# Designing a minibinder against orotate phosphoribosyltransferase

The target was an orotate phosphoribosyltransferase from Pseudomonadota, an enzyme of pyrimidine synthesis.

Target sequence: MIFSNRDQAARLLADKLAAYRGKNPLILAIPRGAVPMAKIVADALGGEFDVVLVRKLGAPGNPEFAIGAIDETGWAYLGPYAAMAGADSGYIERIKAQELATIRKRRAQYSPLHPPIDPQGRIVIVIDDGLATGSTMLAALHALRSRAPQKLVCAVPVAPPDTLERVGEKSDEVVCLHAPENFQAVGQFYADFGQVEDEEVIALLSERKKP

Starting binder, 71 residues: IEGISMSKFSKSDQSYIRLLVRLIEEGKREGLPKSEVNDPFGAAQERLDELDRKAPTDQVDALRRALEALR

This is the structural model for those sequences.
Amino acid sequence: MIFSNRDQAARLLADKLAAYRGKNPLILAIPRGAVPMAKIVADALGGEFDVVLVRKLGAPGNPEFAIGAIDETGWAYLGPYAAMAGADSGYIERIKAQELATIRKRRAQYSPLHPPIDPQGRIVIVIDDGLATGSTMLAALHALRSRAPQKLVCAVPVAPPDTLERVGEKSDEVVCLHAPENFQAVGQFYADFGQVEDEEVIALLSERKKP
Amino acid sequence: IEGISMSKFSKSDQSYIRLLVRLIEEGKREGLPKSEVNDPFGAAQERLDELDRKAPTDQVDALRRALEALR
């Protein structure tokens, strides 16, 4: 199964999410690619959309390996490998501060005129254009659970079965259009998979109107 | 995995692979759930796939076999 582009994938995803139509769901996009998709889904379901900003905390000396994550409220978690990977308390405090500063700068860039929409008590649907390892989605779901949403849904067009199992452990529901066993990269499932730039994200978020 | 040459890899790739192997071994020794041990295992497989695409070598093949033995 190959999607034409993100817009088509978003429309198909909204059809799978039709049960949430009229329930004012909050659609949270993992930036950047999912932001135009979140607008399409929110419009189709009669809800709102925003970005979810999380950053992984990298191991000392090997930043590609995540030892935890932090969200824009300053809420953070550490996985079981942090100490084994060499992260002492001083390192952890420093990397948390660095990543939180980056997150807050990114929020100010993306939506200077719109405060973040509070997920507490909301039907929250977190979307990405696809999941490979799912590490960013897992971080987002973990952080959002701490904000006490009414319901936490993971919705993506494409992901491997093992990744879907893992995100299912961190959410109340998983919605996926295609779960291929042979998965190399998200982009292989799209005929047109161009970059979504910061300017498009800013424009989409600035167009939001109050209900 | 100890004793397998990585001389054809960059120093950063060597450091990363050694870390991931150590995390797999320590995680198993500490009795971490399979889902937690799968994180560094998956990261190691992905890096070896990337290295194989750039330059297939006997070192990549040897590391794959050793990594499978850690499963």
């Amino acid at each position: 199964m190959i999607f034409s582009n993100r817009d088509q994938a978003a429309r198909l995803l909204a059809d799978k999410l039709a049960a949430y139509r009229g329930k004012n769901p909050l659609i949270l996009a993992i930036p950047r690619g999912a932001v135009p998709m979140a607008k399409i889904v929110a419009d189709a379901l009669g809800g709102e959309f925003d970005v979810v900003l999380v950053r992984k905390l990298g191991a000392p000396g090997n930043p590609e390996f995540a030892i935890g994550a932090i969200d824009e409220t300053g809420w953070a978690y550490l996985g079981p490998y942090a100490a084994m990977a060499g992260a002492d308390s001083g390192y952890i405090e420093r990397i948390k501060a660095q990543e939180l500063a980056t997150i807050r700068k990114r929020r100010a860039q993306y939506s200077p005129l719109h405060p973040p929409i509070d997920p507490q008590g909301r039907i929250v649907i977190v979307i990405d254009d696809g999941l490979a390892t799912g590490s960013t989605m897992l971080a987002a779901l973990h952080a959002l659970r701490s904000r006490a949403p009414q319901k936490l849904v993971c919705a993506v067009p494409v992901a491997p079965p093992d990744t879907l199992e893992r995100v299912g452990e961190k959410s109340d529901e998983v919605v996926c259009l295609h779960a291929p066993e042979n998965f190399q990269a998200v982009g292989q499932f799209y005929a047109d998979f161009g970059q979504v730039e910061d300017e498009e994200v800013i424009a989409l978020l600035s167009e939001r109107k109050k209900p | 995995i100890e004793g397998i040459s990585m001389s054809k890899f960059s120093k950063s790739d060597q450091s990363y692979i050694r870390l991931l192997v150590r995390l797999i071994e320590e995680g198993k020794r500490e009795g971490l759930p399979k889902s937690e041990v799968n994180d560094p295992f998956g990261a190691a497989q992905e890096r070896l796939d990337e290295l194989d695409r750039k330059a297939p070598t006997d070192q990549v093949d040897a590391l794959r076999r050793a990594l499978e033995a850690l499963r």

The starting site centred on a target loop carrying Asn62, Glu64 and Phe65, and on the nearby Pro80, Tyr81, Met84 and Ala85. The binder met this largely hydrophobic surface with its first two helices. All structures and binding outcomes here came from computation, and none from measurement. Mutations always refer to the binder, and each variant was built on, and compared with, the best design so far.

## L19F and E30Y

Together, L19F and E30Y were predicted to destabilize the complex greatly. In the binder's first helix, Leu19 had packed against target Asn62 and Ala85, and Glu30 against target Met84. The aromatic replacements may have been too bulky, but no reliable pose emerged to show this.

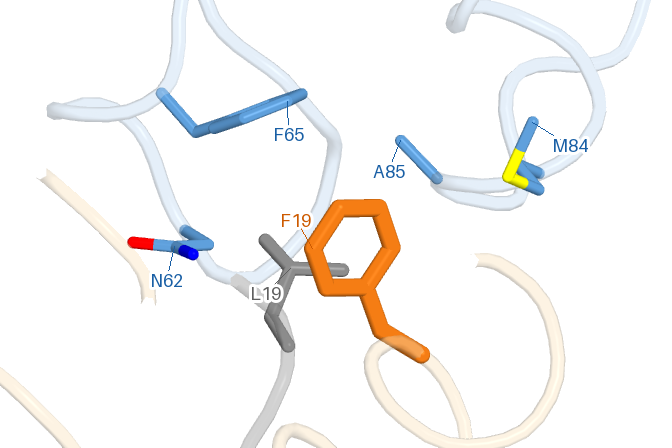
L19F near target Asn62, Phe65, Met84 and Ala85, with the old side chain gray, the new one orange and target residues blue. The close-ups each come from a single predicted structure, whose polar contacts are dashed; some don't hold up in repeat predictions, and the text doesn't count them.

## L19R and R47Y

Predicted binding was sharply reduced by L19R with R47Y. The first put a charge at a packing position, and the second removed the charge behind the second helix's salt bridge to target Glu64. Either could explain why the binder could not be placed with confidence.

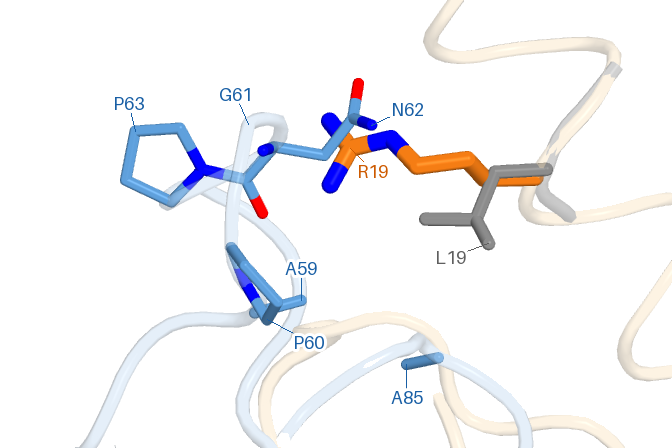
L19R overlaid on the earlier pose, near target Asn62, Pro63 and Ala85.

## Y16R and L23V

Y16R with L23V was predicted to be very harmful. In the binder's first helix, Tyr16 had lain against target Asn62, Glu64 and Phe65, and Leu23 against target Phe65, Tyr81 and Met84. Losing a ring and shortening a leucine plausibly weakened the packing around Phe65, although the new pose was uncertain.

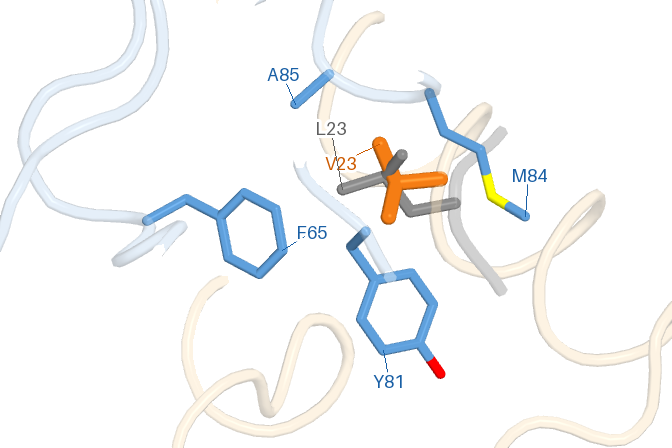
L23V beside target Phe65, Tyr81, Met84 and Ala85.

## L19R and E36V

Pairing L19R with E36V greatly reduced predicted binding and left no dependable pose. Glu36, in the binder's second helix, had rested on target Pro80. Arginine at binder position 19 had now fared badly with different partners, which cast suspicion on it without isolating it.

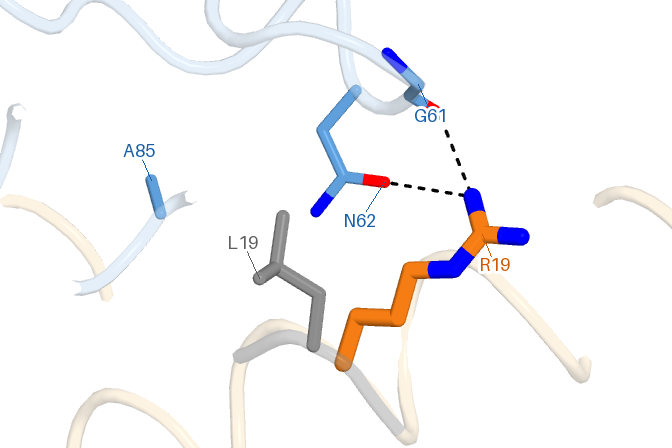
L19R near target Gly61, Asn62 and Ala85.

## L23W and P40L

A large destabilization was predicted for L23W with P40L. Binder Leu23 and Pro40 had both packed on target Phe65 and Tyr81, from different helices. Enlarging both may have crowded that shared space, though the variant's placement was too uncertain to tell.

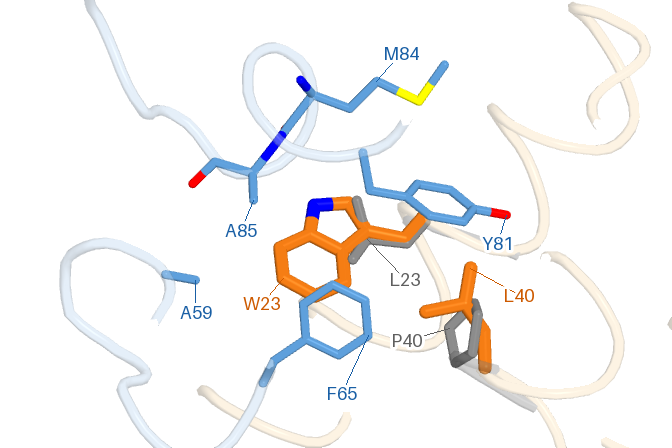
L23W and P40L overlaid on the earlier pose, near target Phe65, Tyr81 and Met84.

## L23R and R47Y

L23R and R47Y were predicted to do considerable harm, and the binder found no convincing pose. Arginine at binder position 23 would bring a charge among target Phe65, Tyr81 and Met84, where shedding water is probably costly. Tyrosine at 47 also could not preserve the salt bridge to target Glu64.

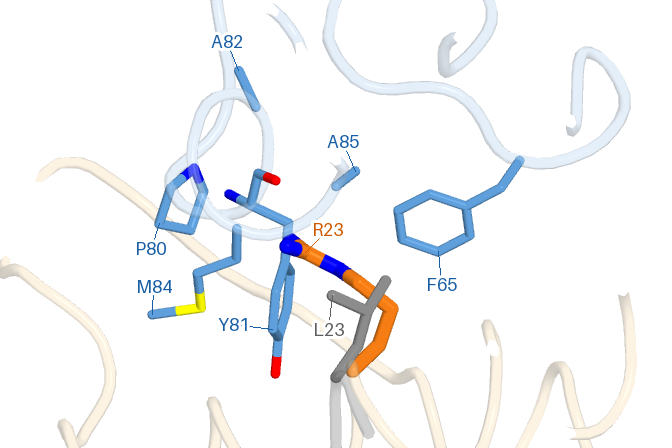
L23R overlaid on the earlier pose, near target Phe65, Tyr81 and Met84.

## S15N and L19Y

With S15N and L19Y, predicted binding fell steeply. Binder Ser15 had only grazed target Asn62, whereas Leu19 had packed against it. A ring at 19 was again a suspect, but there was no trustworthy pose, and the starting sequence remained the best design so far.

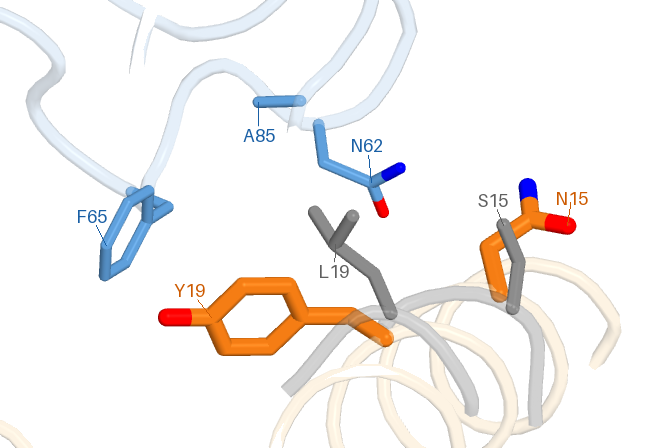
S15N and L19Y overlaid on the earlier pose, near target Asn62, Phe65 and Ala85.

## E25K and F41R

E25K with F41R was predicted to stabilize the complex, and both were carried forward. Binder position 25 made no steady target contact before or after. In the second helix, Phe41 had made none either, but Arg41, with its long reach and polar tip, hydrogen-bonded to target Tyr81.

The pose also shifted. Binder Ser15 gained a hydrogen bond to target Asn62 and binder Leu19 reached target Phe65, while binder Leu23 lost its backbone hydrogen bond to target Tyr81. The gain could not be assigned to either mutation alone.

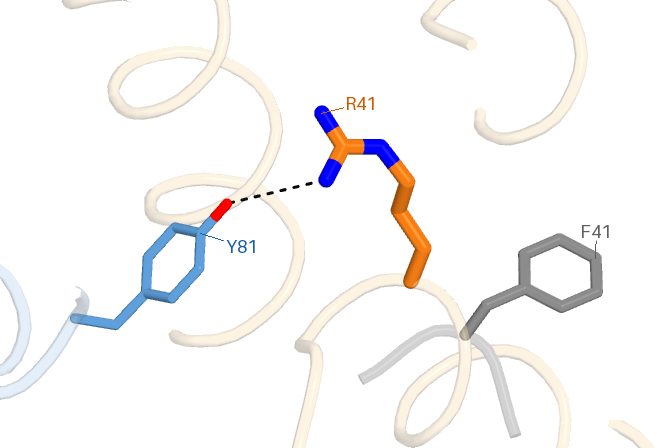
F41R beside target Tyr81.

## L19I and S35V

L19I and S35V were predicted to destabilize the complex severely. Binder Leu19 had been packing on target Asn62 and Phe65, and binder Ser35 on target Pro80 and Tyr81. Both replacements branch close to the backbone, which can fit poorly in a helix, but no credible pose was available to check this.

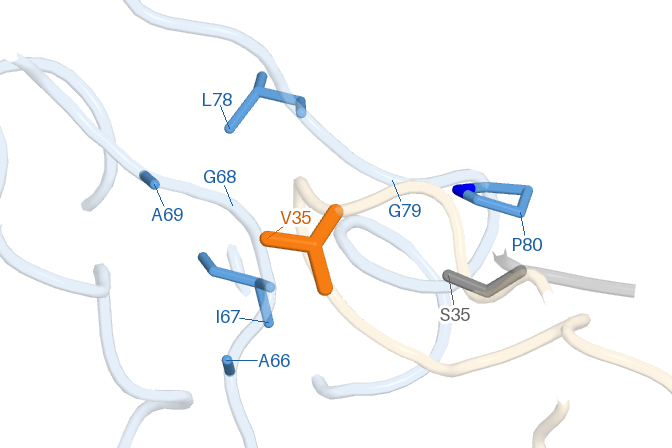
S35V overlaid on the earlier pose, near target Ala66, Gly79 and Pro80.

## F9L and V37I

Predicted binding was essentially unchanged by F9L with V37I, and neither was kept. Binder loop position 9 had no stable target contact in either form. In the second helix, Val37 had packed on target Tyr77, while Ile37 only brushed target Tyr81. Gains and losses elsewhere apparently balanced.

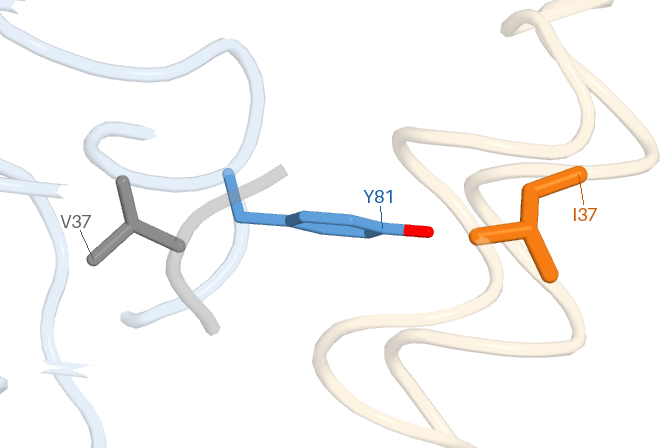
V37I near target Tyr81, with the old binder overlaid on the new pose.

## D39Y and E46M

Predicted binding improved greatly with D39Y and E46M, and both were retained. In the binder's second helix, Asp39 had scarcely reached target Tyr81. Tyr39 packed on target Phe65, Ala66 and Thr133 and hydrogen-bonded to the Ala66 backbone, a setting suited to a ring with a polar tip. Binder Glu46 had packed on target Thr133, whereas Met46 only skimmed target Ala185.

The pose moved again, restoring the backbone hydrogen bond from binder Leu23 to target Tyr81. Tyr39 was the likelier contributor, though it was never tested alone.

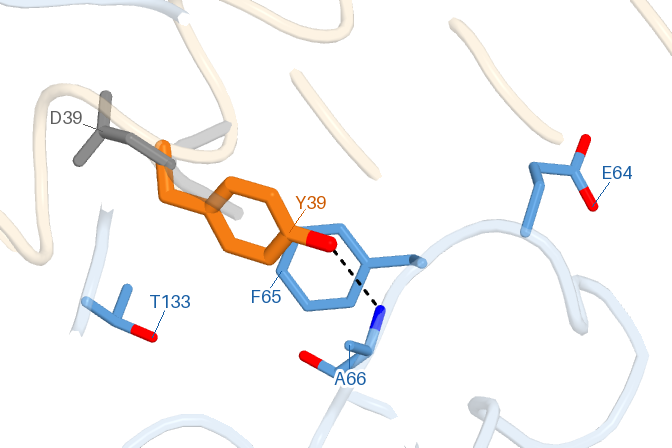
D39Y among target Glu64, Phe65, Ala66 and Thr133, with the old binder overlaid on the new pose.

## I1P and S12A

I1P with S12A was predicted to be harmless but no improvement, so it was set aside. The binder's first residue had no lasting target contact, and its position 12 barely met target Asn62 as either serine or alanine. There was apparently little to lose.

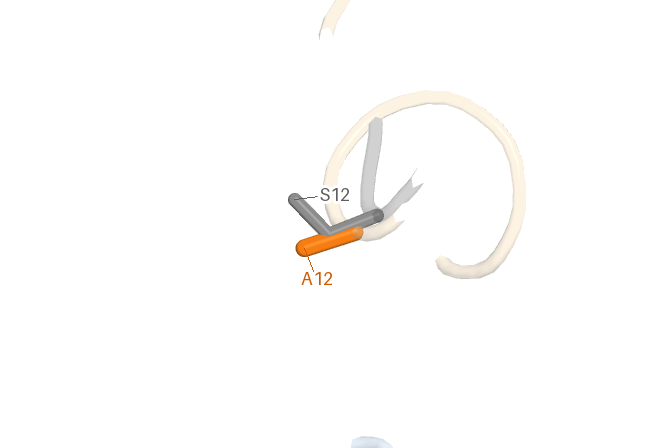
S12A, with no target residue close enough to be drawn.

## K34Y and S35M

K34Y and S35M were predicted to be highly harmful. In the binder's second helix, Lys34 had hydrogen-bonded to target Asp162, Glu181 and Asn182, and Ser35 to target Asp162, Thr163 and Arg166. Tyr34 held no steady contact, and Met35 merely packed on target Arg166 and Glu169. Binder Asn38 also lost its hydrogen bond to the backbone of target Phe183. Bulky, less polar side chains evidently could not replace this network.

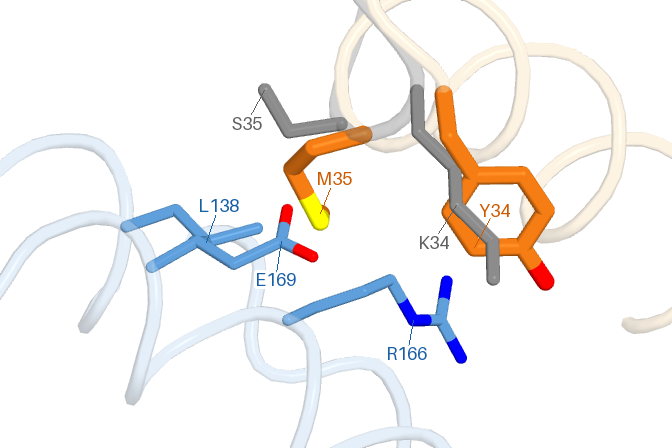
K34Y and S35M with target Leu138, Arg166 and Glu169, the old binder overlaid on the new pose.

## R22M and G27V

R22M with G27V markedly reduced predicted binding. In the binder's first helix, Arg22 had donated a hydrogen bond to the backbone of target Met84, which methionine's side chain cannot do. Val27 packed on target Tyr81, which glycine had hardly touched, but binder Leu23 and Leu32 lost contacts with that tyrosine. The added bulk may have displaced more useful interactions.

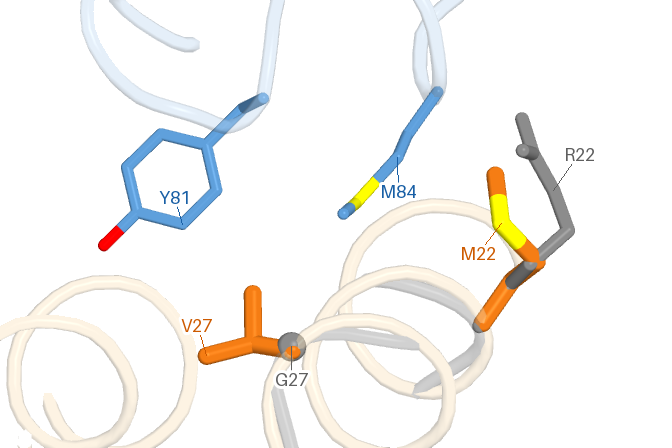
R22M and G27V near target Tyr81 and Met84, with the old binder overlaid on the new pose.

## E30W and P40Y

The combination of E30W and P40Y was predicted to destabilize the complex strongly, leaving no well-defined pose. Binder Glu30 had lain on target Met84, and binder Pro40 on target Phe65 and Tyr81. As before, larger residues at these positions may have lacked room.

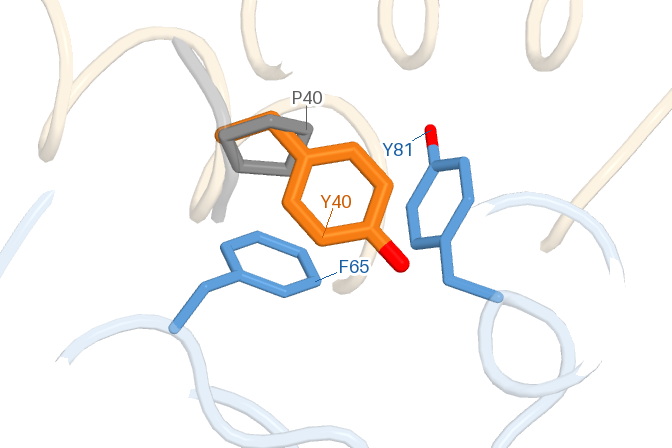
P40Y overlaid on the earlier pose, beside target Phe65 and Tyr81.

## V21F and R64F

V21F with R64F was predicted to be helpful, and the variant became the best design so far. Neither position, in the binder's first and third helices respectively, made steady target contact before or after, so direct contacts did not explain the gain. The effect may have been indirect: binder Ser15 regained its hydrogen bond to target Asn62, and binder Leu19 its packing on target Phe65.

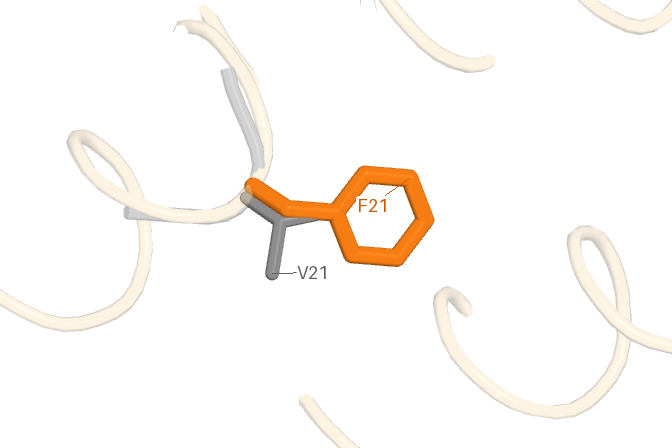
V21F, with no target residue near enough to be shown.

## L19I and E26V

Predicted binding was much reduced by L19I with E26V. Binder Leu19 had packed on target Asn62, Phe65 and Ala85, but Ile19 only grazed Asn62, and binder Ser15 and Tyr16 lost their hydrogen bonds to that residue. Binder Val26 sat more closely on target Met84 than glutamate had, without compensating. Because isoleucine matches leucine in size, shape probably mattered at 19.

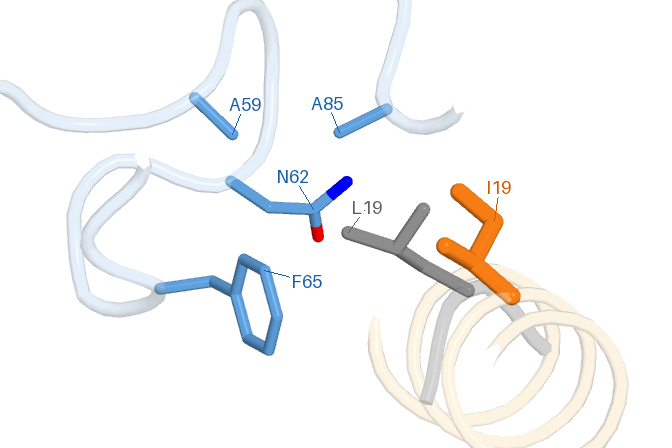
L19I near target Ala59, Asn62, Phe65 and Ala85.

## The best design

The best design overall carried V21F, E25K, D39Y, F41R, E46M and R64F. Its interface was confidently modelled, and its predicted binding was far better than the start's.

Final sequence: IEGISMSKFSKSDQSYIRLLFRLIKEGKREGLPKSEVNYPRGAAQMRLDELDRKAPTDQVDALFRALEALR

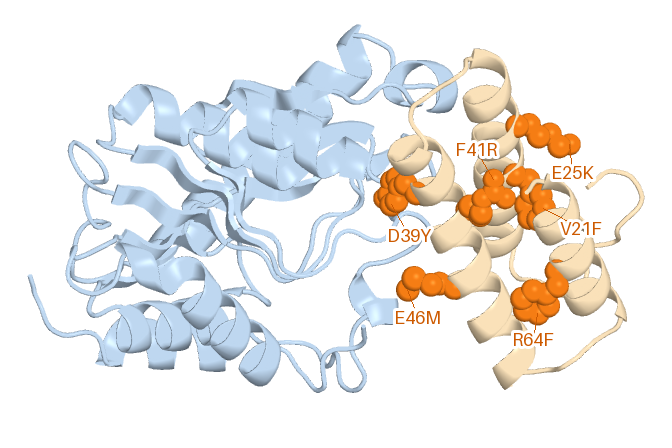
The final complex, with the target pale blue, the binder pale orange and the side chains that differ from the start as orange spheres.

## What this target wants from a binder

The predictions favored close hydrophobic packing around target Phe65 and Tyr81, supplied by binder Tyr16, Leu19, Leu20, Leu23, Leu32 and Pro40. They also favored a tyrosine at binder position 39, packing on target Phe65 and Thr133 while hydrogen-bonding to the Ala66 backbone.

Polar contacts framed this core. Binder Lys34 and the small Ser35 hydrogen-bonded around target Asp162, binder Ser15 to target Asn62, and binder Arg22 to the target Met84 backbone. Binder Glu36 and Arg47 formed salt bridges with target Arg166 and Glu64, respectively. Binder Arg41 ended up against target Gln184, so its earlier hydrogen bond was not a lasting feature.

The predictions argued against replacing binder Leu19 or Leu23, whether with aromatic, charged or beta-branched residues. They also disfavored enlarging Pro40, placing rings at 30, and giving up the polar side chains at 22, 34, 35 or 47. Since mutations always came in pairs, these preferences are inferences, best supported at the repeatedly tested positions 19 and 23.